Biochemist: The target is CmpD, a bacterial bicarbonate transport ATP-binding protein: MTSLNLSMIEGGRPASRAAAATLDAVAGAGDGAALLTANNLSVVYRTSKGPITAVDNLSLQLGAGEFVSVLGPSGCGKSTLIKVFSGLLKPSGGKALLNGTPIDEPRGDVGIVFQQPTLLPWKTVLDNVLVPIRALGMNVAEGRAKAMELLRLVGLEKFASNYPSELSGGMQQRVGIARGLIHDPALLLMDEPFSALDTMTRDRMSIELQRIWMATRKSALFITHSIAEAVFLSDRIVVMSARPGRIIREVTVNLPRPRTLATLTDPEFTRLCGELRELFDQLVQFD

The starting design is a 64-residue minibinder: MSEAEKLRLKQMADLAEILIKIAKKQGRDPEKVAAAERQHQKTHDAPEITQAAIKKLFELTLAI

Backbone model:
Amino acid sequence: MTSLNLSMIEGGRPASRAAAATLDAVAGAGDGAALLTANNLSVVYRTSKGPITAVDNLSLQLGAGEFVSVLGPSGCGKSTLIKVFSGLLKPSGGKALLNGTPIDEPRGDVGIVFQQPTLLPWKTVLDNVLVPIRALGMNVAEGRAKAMELLRLVGLEKFASNYPSELSGGMQQRVGIARGLIHDPALLLMDEPFSALDTMTRDRMSIELQRIWMATRKSALFITHSIAEAVFLSDRIVVMSARPGRIIREVTVNLPRPRTLATLTDPEFTRLCGELRELFDQLVQFD
Amino acid sequence: MSEAEKLRLKQMADLAEILIKIAKKQGRDPEKVAAAERQHQKTHDAPEITQAAIKKLFELTLAI
Repeated sequence: MTSLNLSMIEGGRPASRAAAATLDAVAGAGDGAALLTANNLSVVYRTSKGPITAVDNLSLQLGAGEFVSVLGPSGCGKSTLIKVFSGLLKPSGGKALLNGTPIDEPRGDVGIVFQQPTLLPWKTVLDNVLVPIRALGMNVAEGRAKAMELLRLVGLEKFASNYPSELSGGMQQRVGIARGLIHDPALLLMDEPFSALDTMTRDRMSIELQRIWMATRKSALFITHSIAEAVFLSDRIVVMSARPGRIIREVTVNLPRPRTLATLTDPEFTRLCGELRELFDQLVQFD
Repeated sequence: MSEAEKLRLKQMADLAEILIKIAKKQGRDPEKVAAAERQHQKTHDAPEITQAAIKKLFELTLAI
């Protein structure tokens, strides 16, 4: 529907490409207008058995307000990407840029959700959410009000004075999401945030993350090995191979939002999952 | 130590490194941030926390 209108404006099918290219054309050069850009990114680890290339000549872009998943098998360099984009690891070659500036060290405009709940066990739920506010020297009283709003958004307002040990794993991850959002970052990085949860809880968390993301519309990079999570949540999926990590496919997800339990049986959802599963079978064979 | 516990400790260390570097970039004293965290802990102690665990986390954050 929308792409048809864009086609009329720009003459033919290229209008939706031109609209996407207009959003990304300023940013699609990898230098200025995209929120997050990786340009020919390489990471080489020095080991006792010689150098190991974890990521090789990887380029990707993330637009403002876009939800992009990075999907790949274990050992494909996904955690290396998280470390580069969080500023914990300098690449061996290429560049990573956020809002047009290099990521050379950890930055206050990035929120991070780790695979393990990394809540501080000696802090309450509320105080855990406030951690980035304190680290950035932001106003704590204003931060506390916003933290209560975020806890309400993630359904944990009643648990503000509880400690992490009193929460389920899914509840702890929702606190982690609130903590990742409290300082209003430009980019939300999520590193397999549901991998430690059981299958039924994962589906519920995917629905909840979509709801939270639609309410905040932060640019999101979601690292996962789950095909279903990637298709359910994303605007685009970037598929990585392993050893070394390279991008081998990009897939656009043309499913309307909000996505629901009914989406899980939508023919297009099923088709995309099948396509990606077949691709993964080929990757495992070569590994 | 289980693989999950190893990962949790590593990711806690990553978080600590991020927090310290963010504070430094904003012109804040990382030791004052660590001191505020220690004082806050005394006010809101959880039963599972030990002095050794707290010291290890802050030593990881201050090992720059």

How does it sit?

Structural biologist: Structures and outcomes here are all computed, with nothing measured in a lab. The binder's first helix makes most of the contacts. Its Gln11 hydrogen-bonds to the target backbone, Asp14 forms a salt bridge with target Lys83, and Leu15, Ile18, Leu19 and Ile22 cover a largely nonpolar surface. Helices 2 and 3 reach target Trp122. Every residue we mention numbered above 64 is the target's, and the rest are the binder's.

Biochemist: In the first trial, does L7F/D14L tighten or loosen the modelled complex?

Structural biologist: It loosens it greatly, so the starting design stays. Leu7 originally lies against target Gln115 and Gln116, and Asp14 pairs with Lys83. Leucine cannot make that salt bridge, but the variant cannot be placed reliably, so its contacts cannot tell us which mutation is responsible.

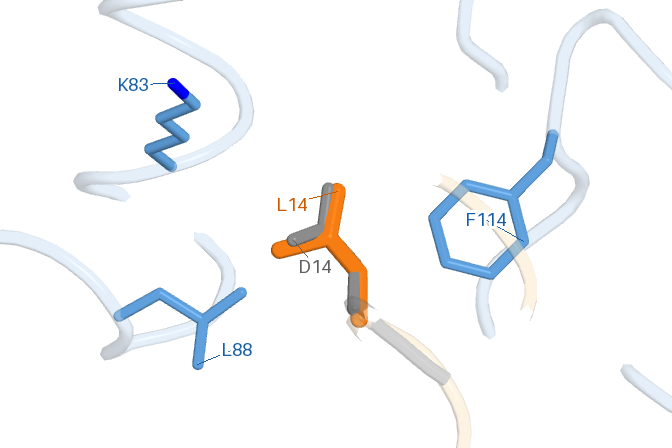
D14L beside target Lys83, Leu88 and Phe114, with the old side chain gray, the new one orange and target residues blue. Each close-up shows one of several predicted models, with close polar atoms joined by dashes; a bond that most other predictions lack is treated as absent in the text.

Biochemist: Does D14W/Q41R outperform the running best?

Structural biologist: No, it is predicted to underperform and is dropped. Trp14 touches target Lys83, Leu88 and Phe114 but has no charge to offer the lysine. On helix 2, Arg41 stays against target Trp122 without glutamine's hydrogen bond. Either lost polar interaction could matter.

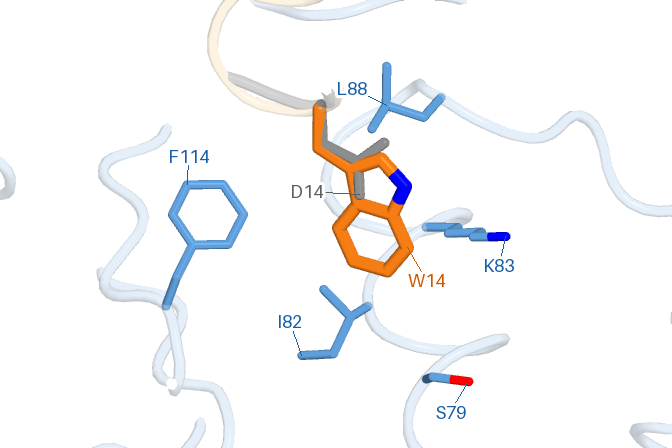
D14W among target Lys83, Leu88 and Phe114.

Biochemist: Is Q11E/L19F/A53G an improvement or a regression?

Structural biologist: A large predicted improvement, and it becomes the running best. Glu11 keeps the hydrogen bonds to the backbone of target Gln115 and Gln116 and adds one to Thr118, despite lying near negatively charged Asp191. Where Leu19 meets Val131 and Ala135, the larger Phe19 meets Pro132, Ala135 and Leu136, perhaps filling that nonpolar patch better. Position 53, on helix 3, stays off the target.

The binder also shifts: Arg28 bonds to the backbone of Ala135, and Gln51 and Lys55 reach Trp122, while Asp14 leaves Phe114 and Gln26 leaves Leu136. No single mutation can take the credit.

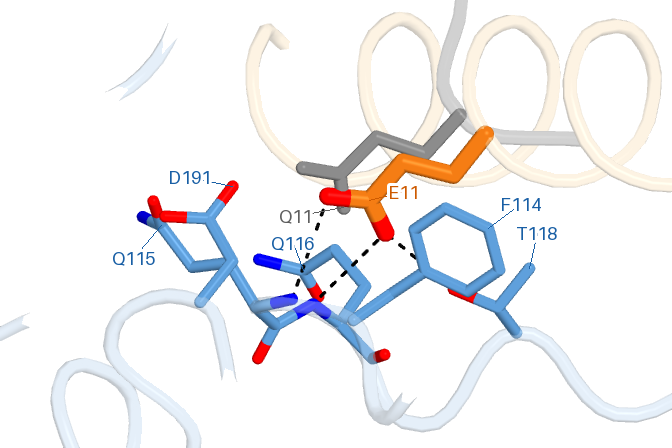
Q11E with target Phe114, Gln115, Gln116, Thr118 and Asp191.

Biochemist: Would it bind better or worse after K10R/H44K?

Structural biologist: Better, by the prediction, and both mutations carry forward. Lys10 sits near target Lys83, a like charge, whereas Arg10, though still positive, makes no persistent contact, which might ease repulsion. Position 44 on helix 2 is now off the target with either side chain. Elsewhere, Asp14 regains Phe114, Gln26 bonds to the backbone of Leu136, and Glu11 loses Thr118. The contacts don't settle the cause.

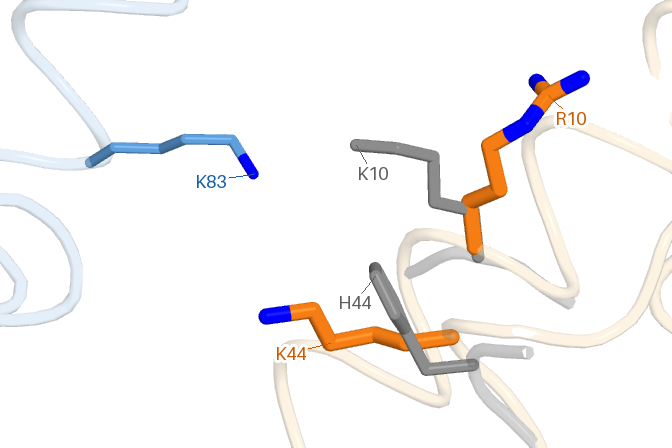
K10R/H44K, with target Lys83.

Biochemist: Does A4K/E11Q/I22V hurt binding?

Structural biologist: No, predicted binding is essentially unchanged, and the running best stays. Lys4 rests against target Gln116, which alanine only grazes. Gln11 removes the like charge near Asp191 but loses the backbone bond to Gln115. The smaller Val22 keeps isoleucine's partners, Pro106, Arg107 and Leu136, and adds Gly108.

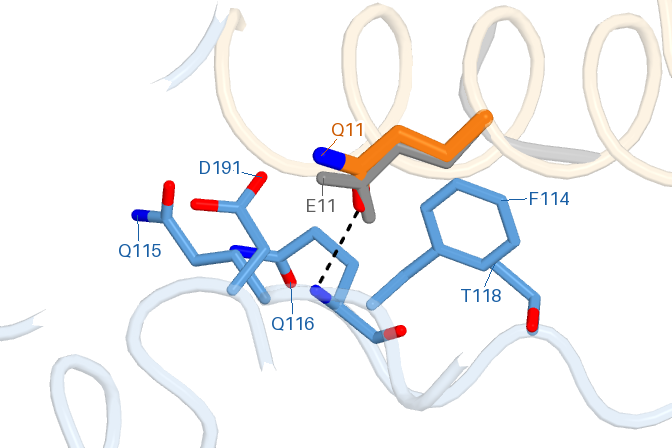
E11Q near target Phe114, Gln115, Gln116 and Asp191.

Biochemist: What is the expected outcome of M12Q/D14H?

Structural biologist: Likely comparable, so it isn't kept. Gln12 retains methionine's contacts with target Thr118 and Leu120 and adds a hydrogen bond to the backbone of Leu119. His14 keeps Leu88 but loses Phe114 and the Lys83 salt bridge. That bridge is dispensable here, though the new bond may be compensating.

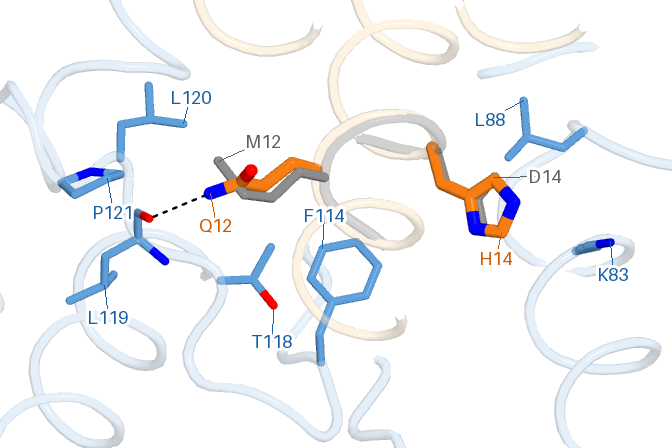
M12Q/D14H with target Lys83, Leu88, Phe114, Thr118, Leu119 and Leu120.

Biochemist: Does R10K/E11Q tighten or loosen the complex?

Structural biologist: Neither in the model, and these reversions are set aside. Lys10 again approaches target Lys83, while Gln11 keeps both backbone bonds without placing a charge near Asp191. One repulsion may replace another, or both may be minor.

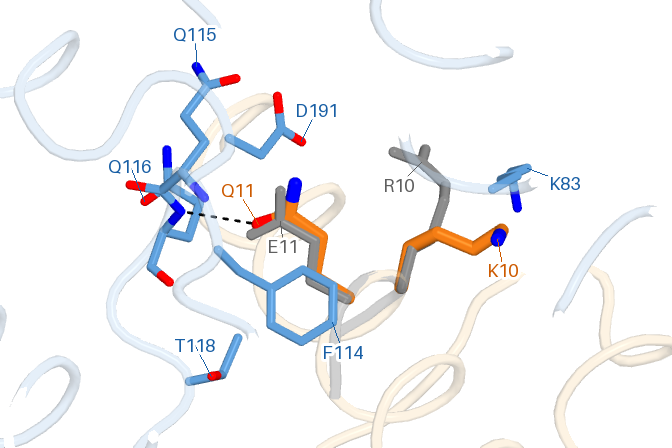
R10K/E11Q with target Lys83, Gln115, Gln116 and Asp191.

Biochemist: Does A4S/R8Y/K21L outperform the running best?

Structural biologist: No, it is predicted to be on par and isn't adopted. Ser4, like alanine, only brushes target Gln116. Tyr8 keeps arginine's contacts with Gln116 and Thr118 and bonds to the backbone of Leu119. Leu21 lies against Pro106 as lysine does, suggesting that a hydrocarbon chain suffices there. Binder Lys25 also gains a salt bridge to Glu105, with no net benefit.

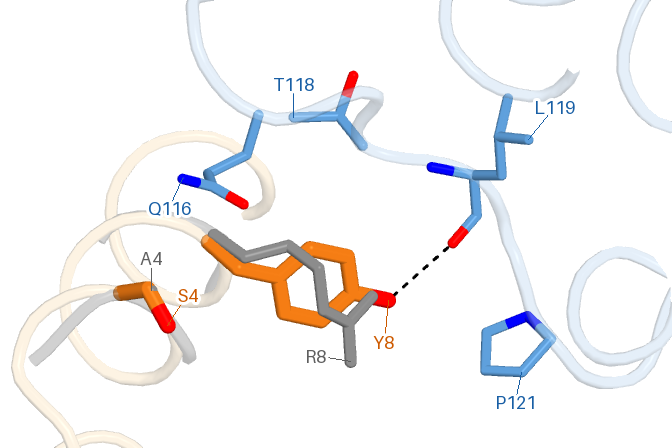
R8Y and A4S with target Gln116, Thr118, Leu119 and Pro121.

Biochemist: Is Q26D/I54L an improvement or a regression?

Structural biologist: Neither, as computed, so the running best holds. At the end of helix 1, the shorter Asp26 loses glutamine's bond to the backbone of target Leu136, which therefore seems inessential. On helix 3, either side chain at 54 only skims Trp122.

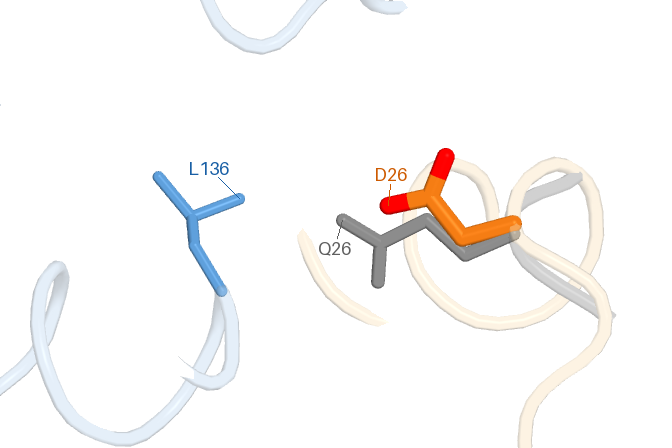
Q26D beside target Leu136.

Biochemist: Would binding be better or worse after G53S/T61I?

Structural biologist: It is expected to be similar, and neither mutation is kept. Both are peripheral helix 3 positions: Ser53 stays clear of the target, like glycine, and Ile61 just grazes Ala135, where threonine has no lasting contact.

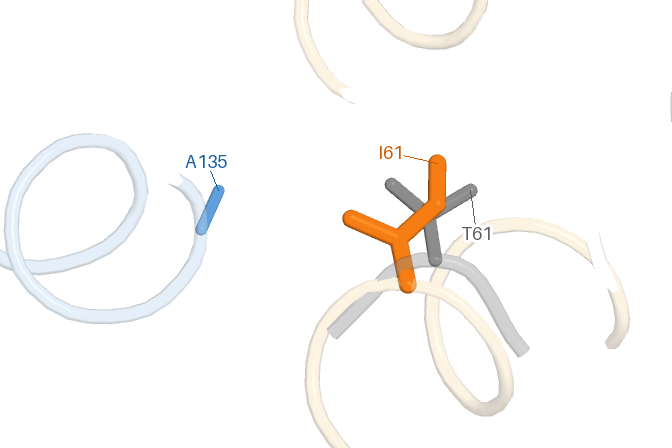
T61I beside target Ala135.

Biochemist: Does A13L/Q51L/T61I hurt binding?

Structural biologist: No, modelled binding hardly changes, and the running best stays. Position 13 remains off the interface, and Ile61 again skims target Ala135. Leu51 settles against Pro121 and Trp122, where glutamine only brushes the proline, but the added nonpolar contact brings no evident gain.

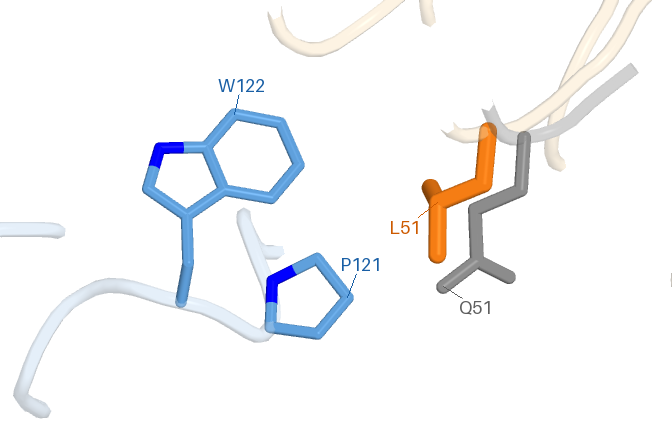
Q51L with target Pro121 and Trp122.

Biochemist: What should we expect from A4K/E11Q/H40Y?

Structural biologist: Comparable predicted binding, so nothing carries forward. Lys4 again makes fuller contact with target Gln116, and Gln11 sheds both its charge and the Gln115 backbone bond. Neither histidine nor tyrosine at 40, on helix 2, engages the target.

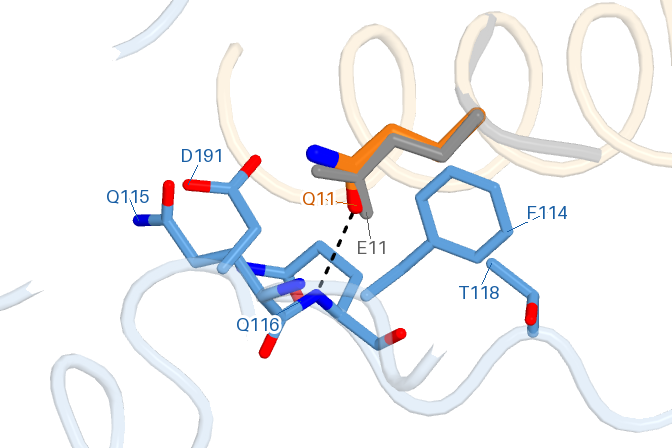
E11Q among target Phe114, Gln115, Gln116 and Asp191.

Biochemist: Does M1P/A4P tighten or loosen the modelled complex?

Structural biologist: Neither, and it is set aside. Position 1 stays away from the target, and Pro4 grazes Gln116 as alanine does. Proline disrupts the middle of a helix but is often tolerated near its start, which may apply here.

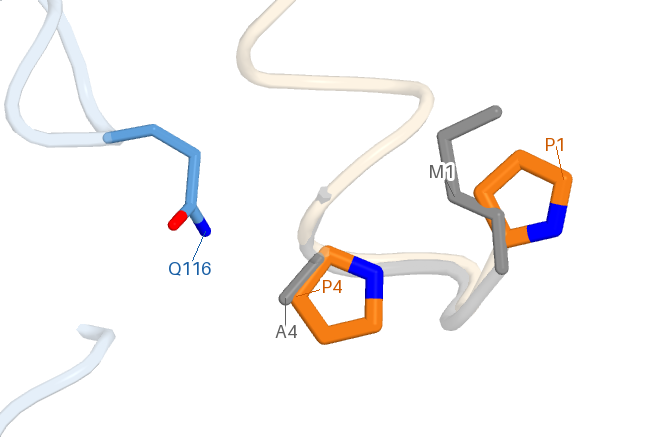
M1P/A4P with target Gln116.

Biochemist: Does A4Y/R8S outperform the running best?

Structural biologist: No, its computed performance is level, and it isn't kept. Tyr4 leans more fully on target Gln116, while the short Ser8 keeps Gln116 but loses Thr118. Binder Glu11 picks up a hydrogen bond to Thr118, possibly making up the difference.

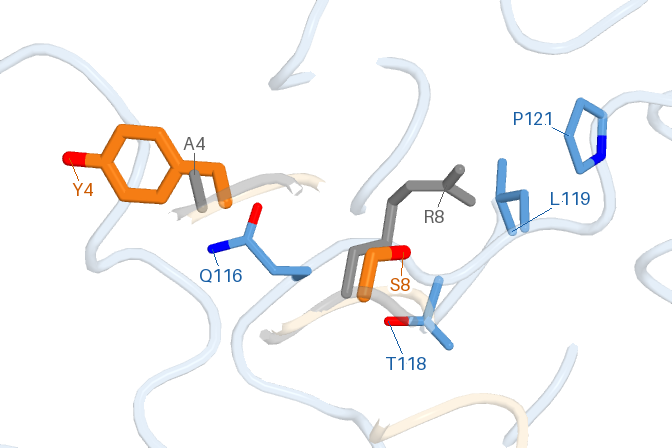
A4Y/R8S with target Gln116, Thr118, Leu119 and Pro121.

Biochemist: Is R8Q/K21Y/L62V an improvement or a regression?

Structural biologist: A predicted regression, so it is dropped. Gln8 adds a hydrogen bond to the backbone of target Thr118, and Tyr21 adds one to Glu105 while keeping Pro106. On helix 3, however, Leu62 covers Val131 and Ala135, whereas the shorter Val62 merely brushes Arg134. Binder Phe19 loses Val131 too. Thinner nonpolar packing plausibly outweighs the new bonds, though L62V is never tried alone.

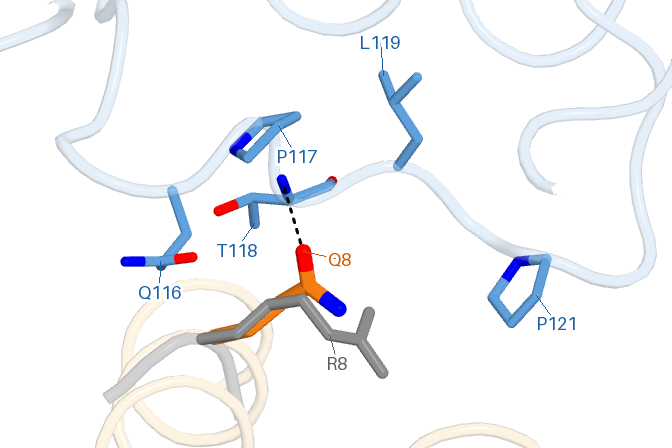
R8Q with target Gln116, Pro117, Thr118 and Leu119.

Biochemist: Would it bind better or worse after A4E/E11Q/V33I?

Structural biologist: Neither, according to the prediction, so the running best stands. Glu4 is as marginal as alanine beside target Gln116, Gln11 preserves glutamate's backbone bonds, and position 33 on helix 2 stays outside the interface.

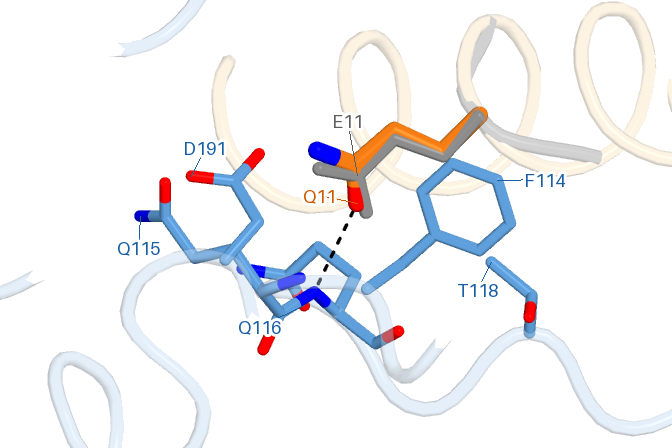
E11Q alongside target Phe114, Gln115, Gln116 and Asp191.

Biochemist: Which design is best overall?

Structural biologist: The one carrying K10R/Q11E/L19F/H44K/A53G, which has a confidently modelled interface and is predicted to bind far better than the start: MSEAEKLRLREMADLAEIFIKIAKKQGRDPEKVAAAERQHQKTKDAPEITQAGIKKLFELTLAI

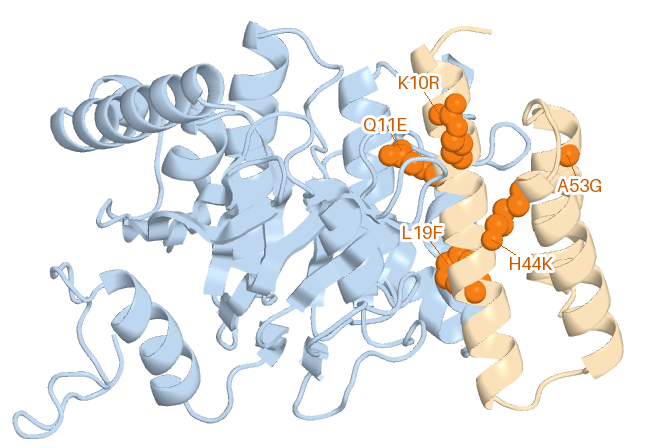
The final complex, with the target pale blue, the binder pale orange and side chains that differ from the start as orange spheres.

Biochemist: So what does this target want from a binder?

Structural biologist: The predictions favor a first helix with a nonpolar face: Leu15 on target Phe114, Ile18 and Ile22 around Pro106, and Phe19 on Val131, Pro132 and Ala135. Helix 3 supports it, with Leu62 on that last patch, Phe58 on Leu120 and Trp122, and Lys55 on Trp122. Position 11 takes glutamate or glutamine to bond with the target backbone, and aspartate at 14 complements Lys83, although histidine is tolerated alongside M12Q. Arg10 and Lys44 are favored as a pair despite lacking firm contacts, while position 4 accepts widely varied side chains.

The predictions argue against leucine or tryptophan at 14 and against shortening Leu62, though each appears only with other mutations. Extra hydrogen bonds or nonpolar contacts at the rim do not reliably improve modelled binding.